Student: The target is a Hedgehog/Intein (Hint) domain-containing protein from Roseobacteraceae.

Target sequence: MVSYDNALLPMVPHHGDEKMFGWKMTIQHHHRSTETTGAFDGGRSQLTHGLMAGTNVASNLGWRAIDALAVGDKVLTFDNGMKEITEIRRVSMWIDAADTEEALWPVIVPAEVLGNRDELVLLGDQGVLVESDAVSDAHGDPFAVIPACALVGVRGIHRRQPQQHVELIAVHFEKEQIIYAEGGALLHCPRDMSTLDKFLDQPDSAYDVLSIKDAAFLAECLVVEDQITTTGGWTDARSAVMAC

Starting minibinder: SPDDAGLTPEELIRKVWAEAGDPDEVIEAFPRIEAWFKAQGYTEIPWRRVSIMAADRQRELEAEQRRRRRR

Predicted complex (target, then binder):
Amino acid sequence: MVSYDNALLPMVPHHGDEKMFGWKMTIQHHHRSTETTGAFDGGRSQLTHGLMAGTNVASNLGWRAIDALAVGDKVLTFDNGMKEITEIRRVSMWIDAADTEEALWPVIVPAEVLGNRDELVLLGDQGVLVESDAVSDAHGDPFAVIPACALVGVRGIHRRQPQQHVELIAVHFEKEQIIYAEGGALLHCPRDMSTLDKFLDQPDSAYDVLSIKDAAFLAECLVVEDQITTTGGWTDARSAVMAC
Amino acid sequence: SPDDAGLTPEELIRKVWAEAGDPDEVIEAFPRIEAWFKAQGYTEIPWRRVSIMAADRQRELEAEQRRRRRR
Repeated sequence: MVSYDNALLPMVPHHGDEKMFGWKMTIQHHHRSTETTGAFDGGRSQLTHGLMAGTNVASNLGWRAIDALAVGDKVLTFDNGMKEITEIRRVSMWIDAADTEEALWPVIVPAEVLGNRDELVLLGDQGVLVESDAVSDAHGDPFAVIPACALVGVRGIHRRQPQQHVELIAVHFEKEQIIYAEGGALLHCPRDMSTLDKFLDQPDSAYDVLSIKDAAFLAECLVVEDQITTTGGWTDARSAVMAC
Repeated sequence: SPDDAGLTPEELIRKVWAEAGDPDEVIEAFPRIEAWFKAQGYTEIPWRRVSIMAADRQRELEAEQRRRRRR
């Protein structure tokens, strides 16, 4: 059962401004960026996943730029074959690129380090599916989703200050999916929760989405594995999918 | 697909990947694999394993193309 929660209802907030208007402005800002395909200033976005225009994803018609896809098009998914896109959202990010704080900078994945043929530019919150024996010890399923930002420092993955605004495209399916980007990169597409807010209990993810701490541990496992394999003379792209 | 009916799932998938000449053809083969499973009466398709095999095959084909261009 539940006591109240909204304990810190910002009715008398020490945040220096119990501003109904301030909160309304913030809410309106998020509403507008969620409901429209338009510019979204400031680098802060309600999107937790999404790919840059021009990024290729595996579809039933071959590799296609994500911005060329439409609702109803089929995308190859890791667990469920070809699935139809049910919704697409488009936003512009980093309009004030020079003023974007580092925590919001894109994560840059160099070519081949996650099996991707070309450089991949990701939101820090974008989930990436990885395989690890450490994860399988917990639940028997060796796959887990971690945010791209947890991979910073692995295989040359880094943050780079945005140079200009970009268009991001987020696709959704009837259910949560993992899709292929630029070859072998496995990217999480979470369920669009706005259509399910009416269920009182939010459904659990079908994937083991790790906490920041557990994601950091998994990233450490990847670093150790890379050190062990550095004498082989070739790069094993499968390491990007199989951790530790 | 003319005489695939006698194959096991693994044999079919390996045959399909062997016939793919480039990474795009691997993706294009998924509908054929799905149709075959349905025609054999399977009610569940092991998509995760199929997808892992497909990703491996695509990487093999990409490596071959890269090698041929490096001369």

Tutor: All structures and binding outcomes here are computed predictions, not measurements.

Student: What does Phe30Trp, in the binder's helix 2, do in round one?

Tutor: Phe30 rests against target Leu76. With the mutation, the modelled interaction gets weaker, so the starting design stays. Tryptophan still meets Leu76, but its larger ring may fit less comfortably.

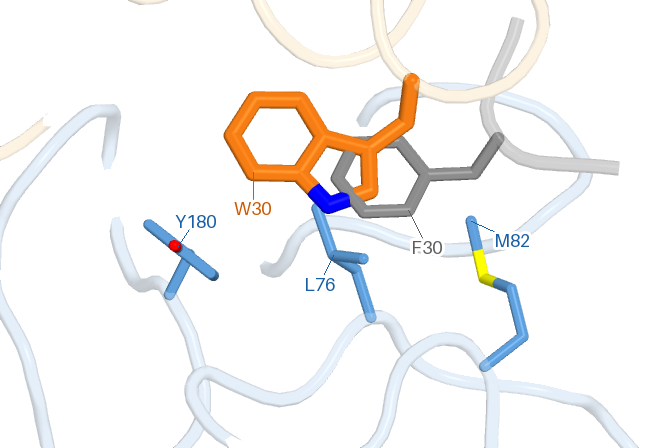
Phe30Trp, with the old side chain gray, the new one orange, and target Leu76, Met82 and Tyr180 blue. Here and below, any dashes link polar atoms that lie close in one sampled model; the discussion ignores those that don't recur across predictions.

Student: And Arg48Asn, in helix 3?

Tutor: Arg48 forms salt bridges with target Asp79 and Asp141. The variant comes out far behind in the prediction. It has no reliable pose, probably because short, neutral asparagine cannot replace those charge pairs.

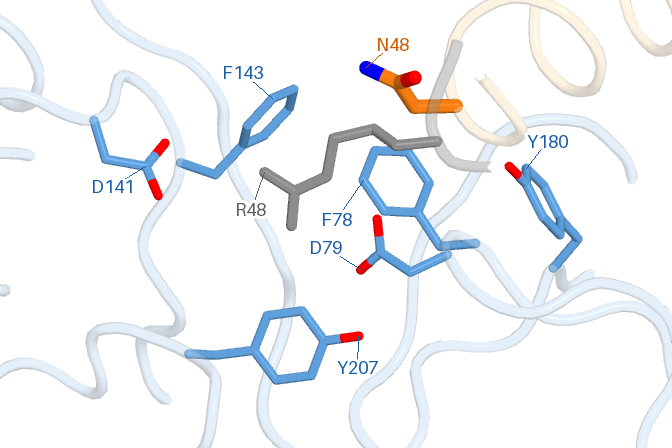
Arg48Asn with target Asp79, Asp141 and Phe143.

Student: What about Trp47Ser with Arg48Ser?

Tutor: Beside that arginine, Trp47 lies along the target loop of Asp79, Asn80 and Gly81. This pair is far inferior by the score. The binder cannot be placed confidently, and losing Arg48 could suffice to explain that, so the contribution of Trp47 remains uncertain.

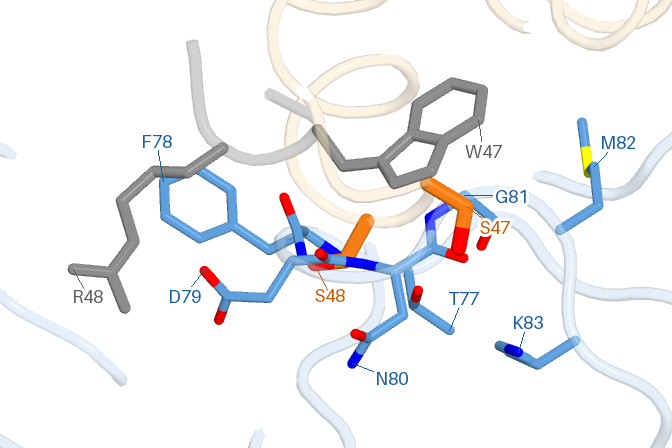
Trp47Ser and Arg48Ser, laid onto the earlier design's pose, with target Asp79, Asn80 and Gly81.

Student: How do Phe30Ile, Ser51Tyr and Glu62Trp fare together?

Tutor: Phe30 touches target Leu76. In helix 3, Ser51 hydrogen-bonds to the backbone of target Phe78, while Glu62 has no regular partner. The prediction is essentially unchanged, and none is kept. Ile30 retains Leu76, Tyr51 meets target Tyr180, and Trp62 reaches target Arg117 and Gly183. New packing may offset the lost hydrogen bond.

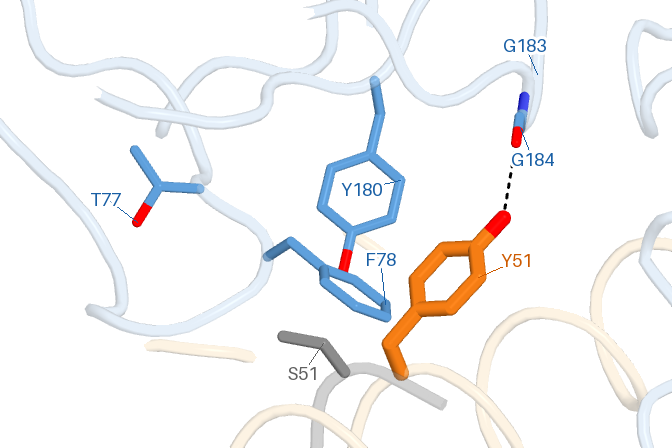
Ser51Tyr with target Phe78 and Tyr180.

Student: What happens with Arg48Lys and Asp56Leu?

Tutor: Arg48 pairs with the target aspartates, whereas Asp56, also in helix 3, makes no lasting contact. The modelled interaction gets much weaker. No dependable pose emerges. Lysine keeps the charge, so arginine's reach and branched hydrogen-bonding tip may matter, though Asp56Leu could share the blame.

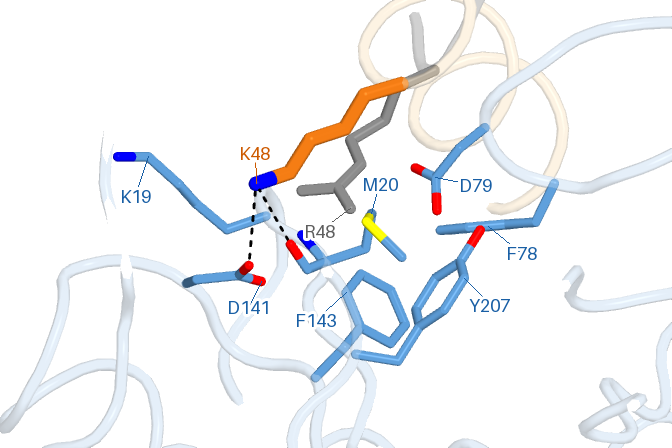
Arg48Lys with target Asp79 and Asp141.

Student: Round six combines Pro2Ala and Ala55Arg. What follows?

Tutor: Neither Pro2, in a loop, nor Ala55, in helix 3, steadily touches the target. The variant comes out ahead in the prediction and becomes the best design so far. Arg55 forms a salt bridge with target Glu131, while Ala2 stays uninvolved. That bridge is the likely cause, although neither mutation is tested alone.

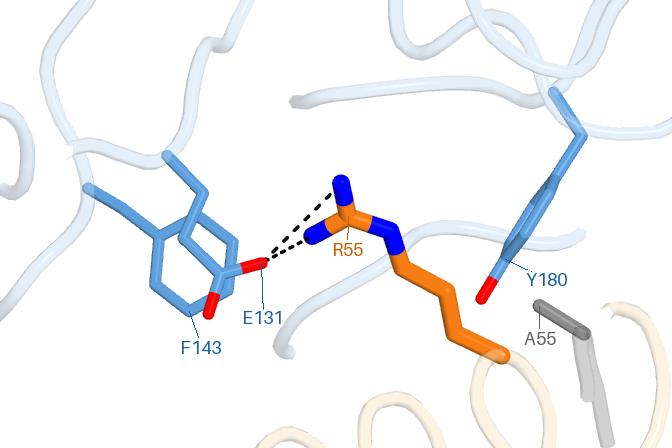
Ala55Arg with target Glu131, Phe143 and Tyr180.

Student: On that design, what do Ile27Ala and Arg66Ala do?

Tutor: Ile27, in helix 2, sits against target Trp63 and Tyr180, and Arg66, in helix 3, pairs with target Glu112. By the score, the result is far inferior. Ala27 keeps only Trp63, and the Glu112 bridge disappears. Binder Glu28 and Arg48 also leave target Trp63 and Phe78, respectively. Lost hydrophobic bulk and lost charge may both contribute.

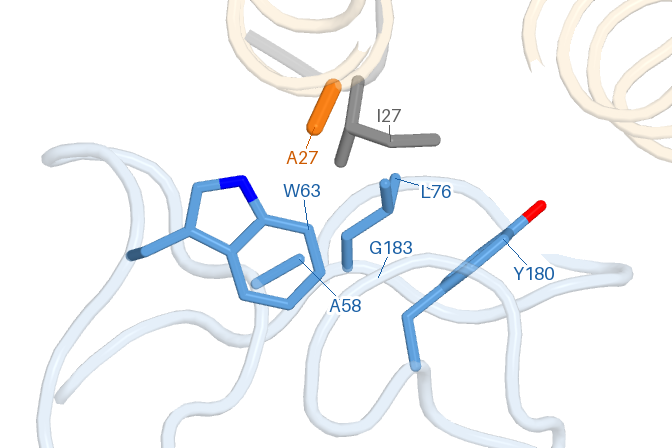
Ile27Ala with target Trp63 and Tyr180.

Student: And Arg48Gln alone?

Tutor: Here Arg48 leans on target Phe78 besides bridging Asp79 and Asp141. The mutant falls behind in the prediction. Glutamine hydrogen-bonds to Asp79, but a neutral amide apparently cannot match the salt bridges.

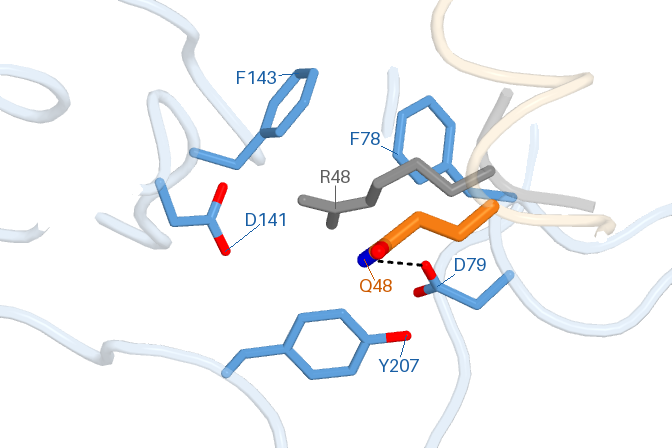
Arg48Gln with target Phe78, Asp79 and Asp141.

Student: What of Phe30Met, Ile52Arg and Gln58Asn?

Tutor: Phe30 contacts target Leu76. In helix 3, Ile52 rests on target Phe143, and Gln58 grazes target Gly183 and Gly184. The modelled interaction weakens greatly. Met30 and Arg52 keep those partners, Arg52 adds a bridge to target Glu131, and Asn58 loses touch. The binder also shifts, rearranging contacts elsewhere, so the new bridge may come at the expense of overall fit.

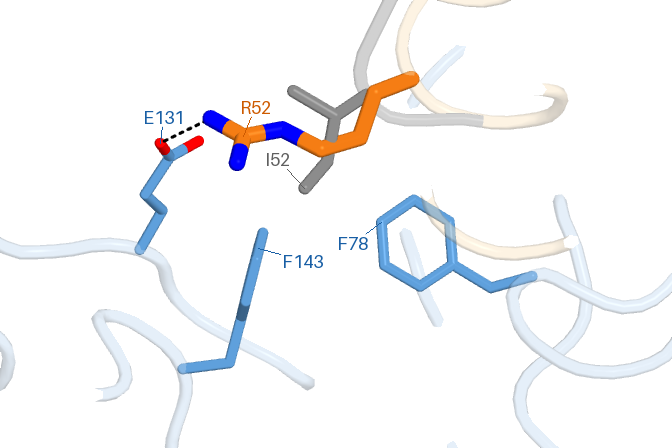
Ile52Arg with target Phe78, Glu131 and Phe143.

Student: How does Ile27Pro compare?

Tutor: Ile27 touches target Trp63 and Tyr180. The variant is about level with the best design so far and is not adopted. Pro27 meets target Ala58 and Trp63, and binder Gln58 gains a hydrogen bond to the backbone of target Gly183, perhaps balancing packing lost by binder Glu28 and Pro31.

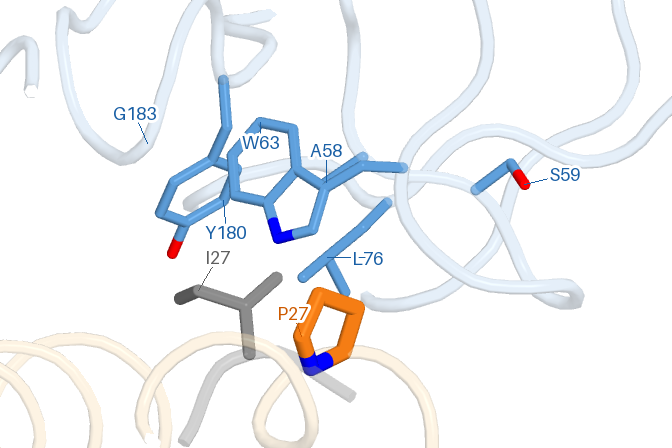
Ile27Pro with target Ala58, Trp63 and Tyr180.

Student: What does Phe30Trp do now that Arg55 is present?

Tutor: Phe30 still lies against target Leu76. The mutation is again inferior by the score. Trp30 keeps that contact, but neighbouring ones change, with binder Pro31 leaving target Met82, for example. The bigger ring may nudge helix 2.

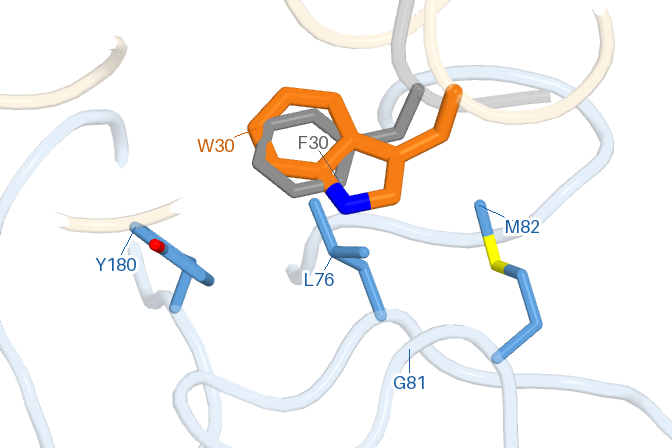
Phe30Trp with target Leu76, Gly81 and Met82.

Student: And Trp17Phe, in helix 1?

Tutor: Trp17 has no consistent target contact. The modelled interaction gets stronger, making this the best design so far. Phe17 has no partner on the target either, so the contacts do not explain the gain.

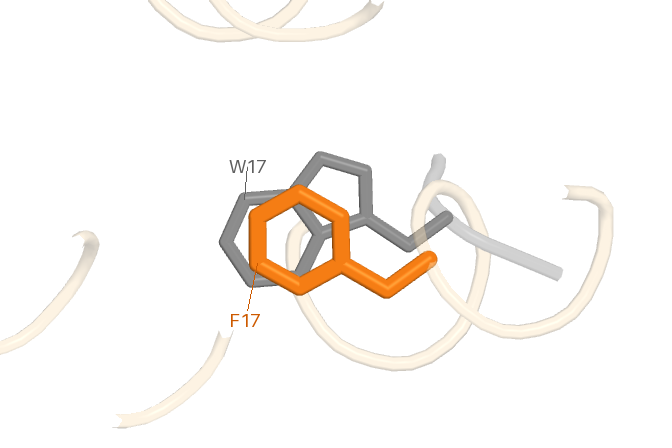
Trp17Phe, with no target residue near enough to draw.

Student: With Phe17 carried forward, what about Pro31Ser and Gln58Thr?

Tutor: Pro31, in helix 2, sits against target Met82, and Gln58 brushes target Gly183 and Gly184. The pair comes out behind in the prediction. Ser31 only skims target Asn60 and Met82, Thr58 makes no steady contact, and binder Arg59 loses its bridge to target Glu131. Polar serine may suit methionine less than proline's nonpolar ring does, but the effects cannot be separated.

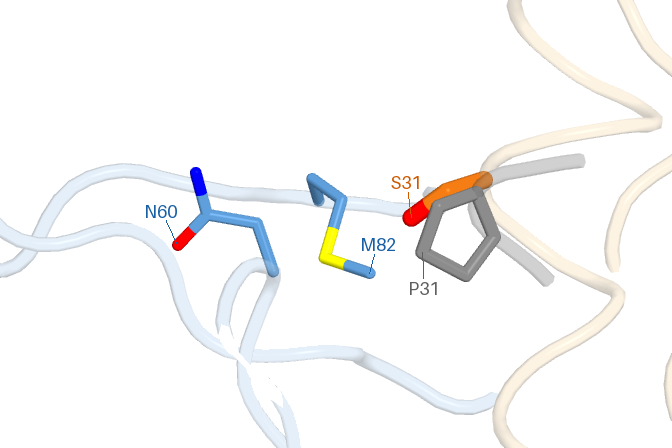
Pro31Ser with target Asn60 and Met82.

Student: The next round has Ala5Asp, Ala18Arg and Glu28Asp. How does it go?

Tutor: Ala5, in a loop, and Ala18, in helix 1, lack stable target contacts, while Glu28, in helix 2, touches target Trp63. The prediction hardly moves, so nothing is retained. Asp28 hydrogen-bonds to Trp63, possibly an even trade, and the others remain unengaged.

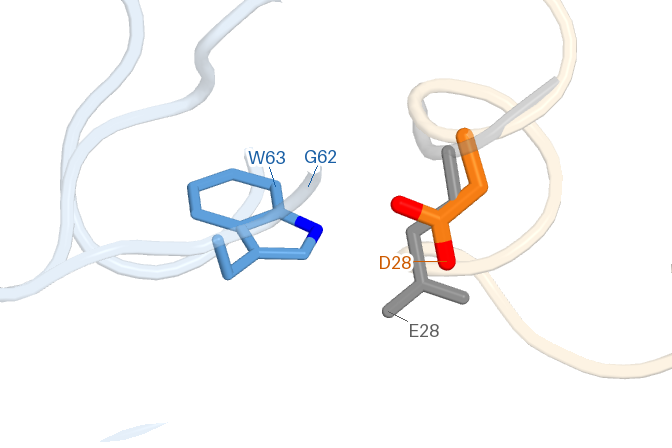
Glu28Asp with target Gly62 and Trp63.

Student: And Ile27Val with Arg48Asn?

Tutor: Ile27 contacts target Trp63 and Tyr180, and Arg48 engages target Phe78, Asp79 and Asp141. This variant lands far behind in the prediction. Val27 meets target Ala58 and Trp63, and Asn48 only hydrogen-bonds to Asp79. Binder Arg59 and Arg69 also lose bridges to target Glu131 and Glu112. Given its earlier effect alone, Arg48Asn is probably the main cause.

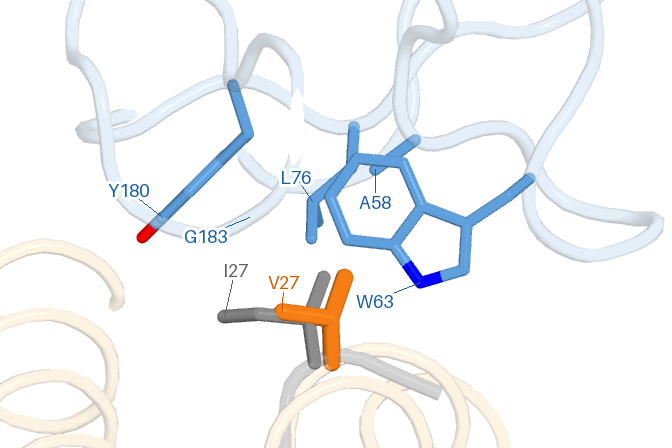
Ile27Val with target Ala58, Trp63 and Tyr180.

Student: What about Leu12Phe, Glu25His and Glu28Asp?

Tutor: Leu12, in helix 1, and Glu25, in helix 2, have no regular target partner, and Glu28 rests on target Trp63. The combination is superior by the score and is kept. Phe12 and His25 make no steady contact, and Asp28 just grazes target Gly62. Binder Ile27 trades target Tyr180 for Ala58, Gly62 and Leu76, so helix 2 may sit more snugly despite losses elsewhere. No single mutation can take the credit.

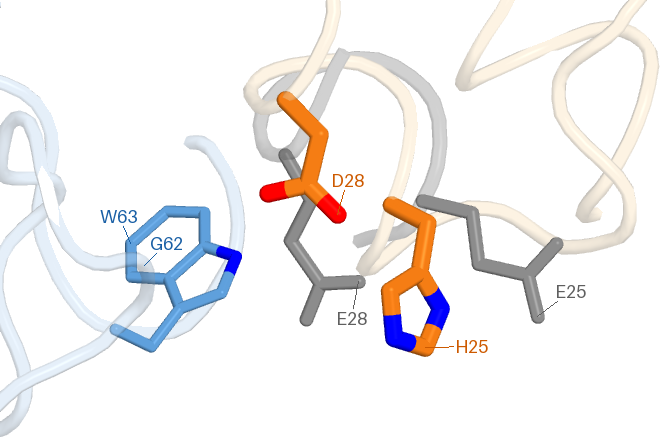
Glu28Asp and Glu25His with target Gly62 and Trp63.

Student: Which design is best overall?

Tutor: That one, which is far ahead of the start in the prediction and has a confidently modelled interface. It carries Pro2Ala, Leu12Phe, Trp17Phe, Glu25His, Glu28Asp and Ala55Arg.

Final sequence: SADDAGLTPEEFIRKVFAEAGDPDHVIDAFPRIEAWFKAQGYTEIPWRRVSIMARDRQRELEAEQRRRRRR

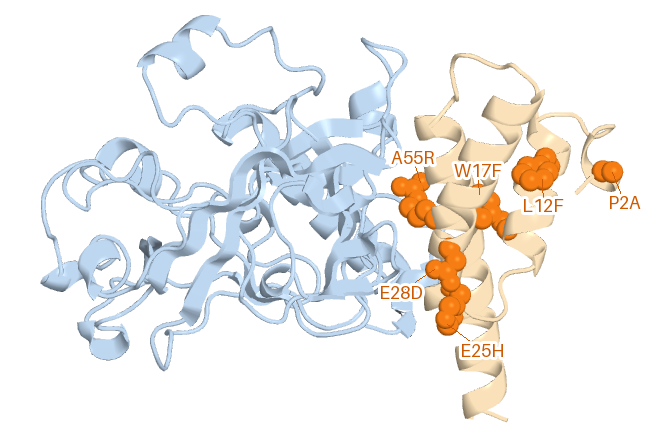
The final complex, with the target pale blue, the binder pale orange, and side chains that differ from the start as orange spheres.

Student: So what does this target want from a binder?

Tutor: The predictions favor arginines on helix 3 facing the target's acidic residues: most clearly Arg48 against Asp79 and Asp141, and probably Arg55 against Glu131. Around them, the best model has aromatic Trp47 on the target's Asp79 loop, small polar Ser51 hydrogen-bonding to target Phe78 and Tyr180, hydrophobic Ile52 on target Phe143, and Gln58 bonding to the backbone of target Gly183, though none of these is tested alone.

On helix 2, they favor nonpolar side chains: Ile27 against target Ala58, Trp63 and Leu76, Phe30 on Leu76, and Pro31 on target Met82. Binder Asp24 adds a salt bridge to target Arg117.

They disfavor replacing Arg48 or enlarging Phe30 to tryptophan. Alanine at binder position 27, serine at 31 and arginine at 52 are suspect too, but only from combined mutations. Positions without target contacts also deserve attention, as the predicted gain from Trp17Phe shows.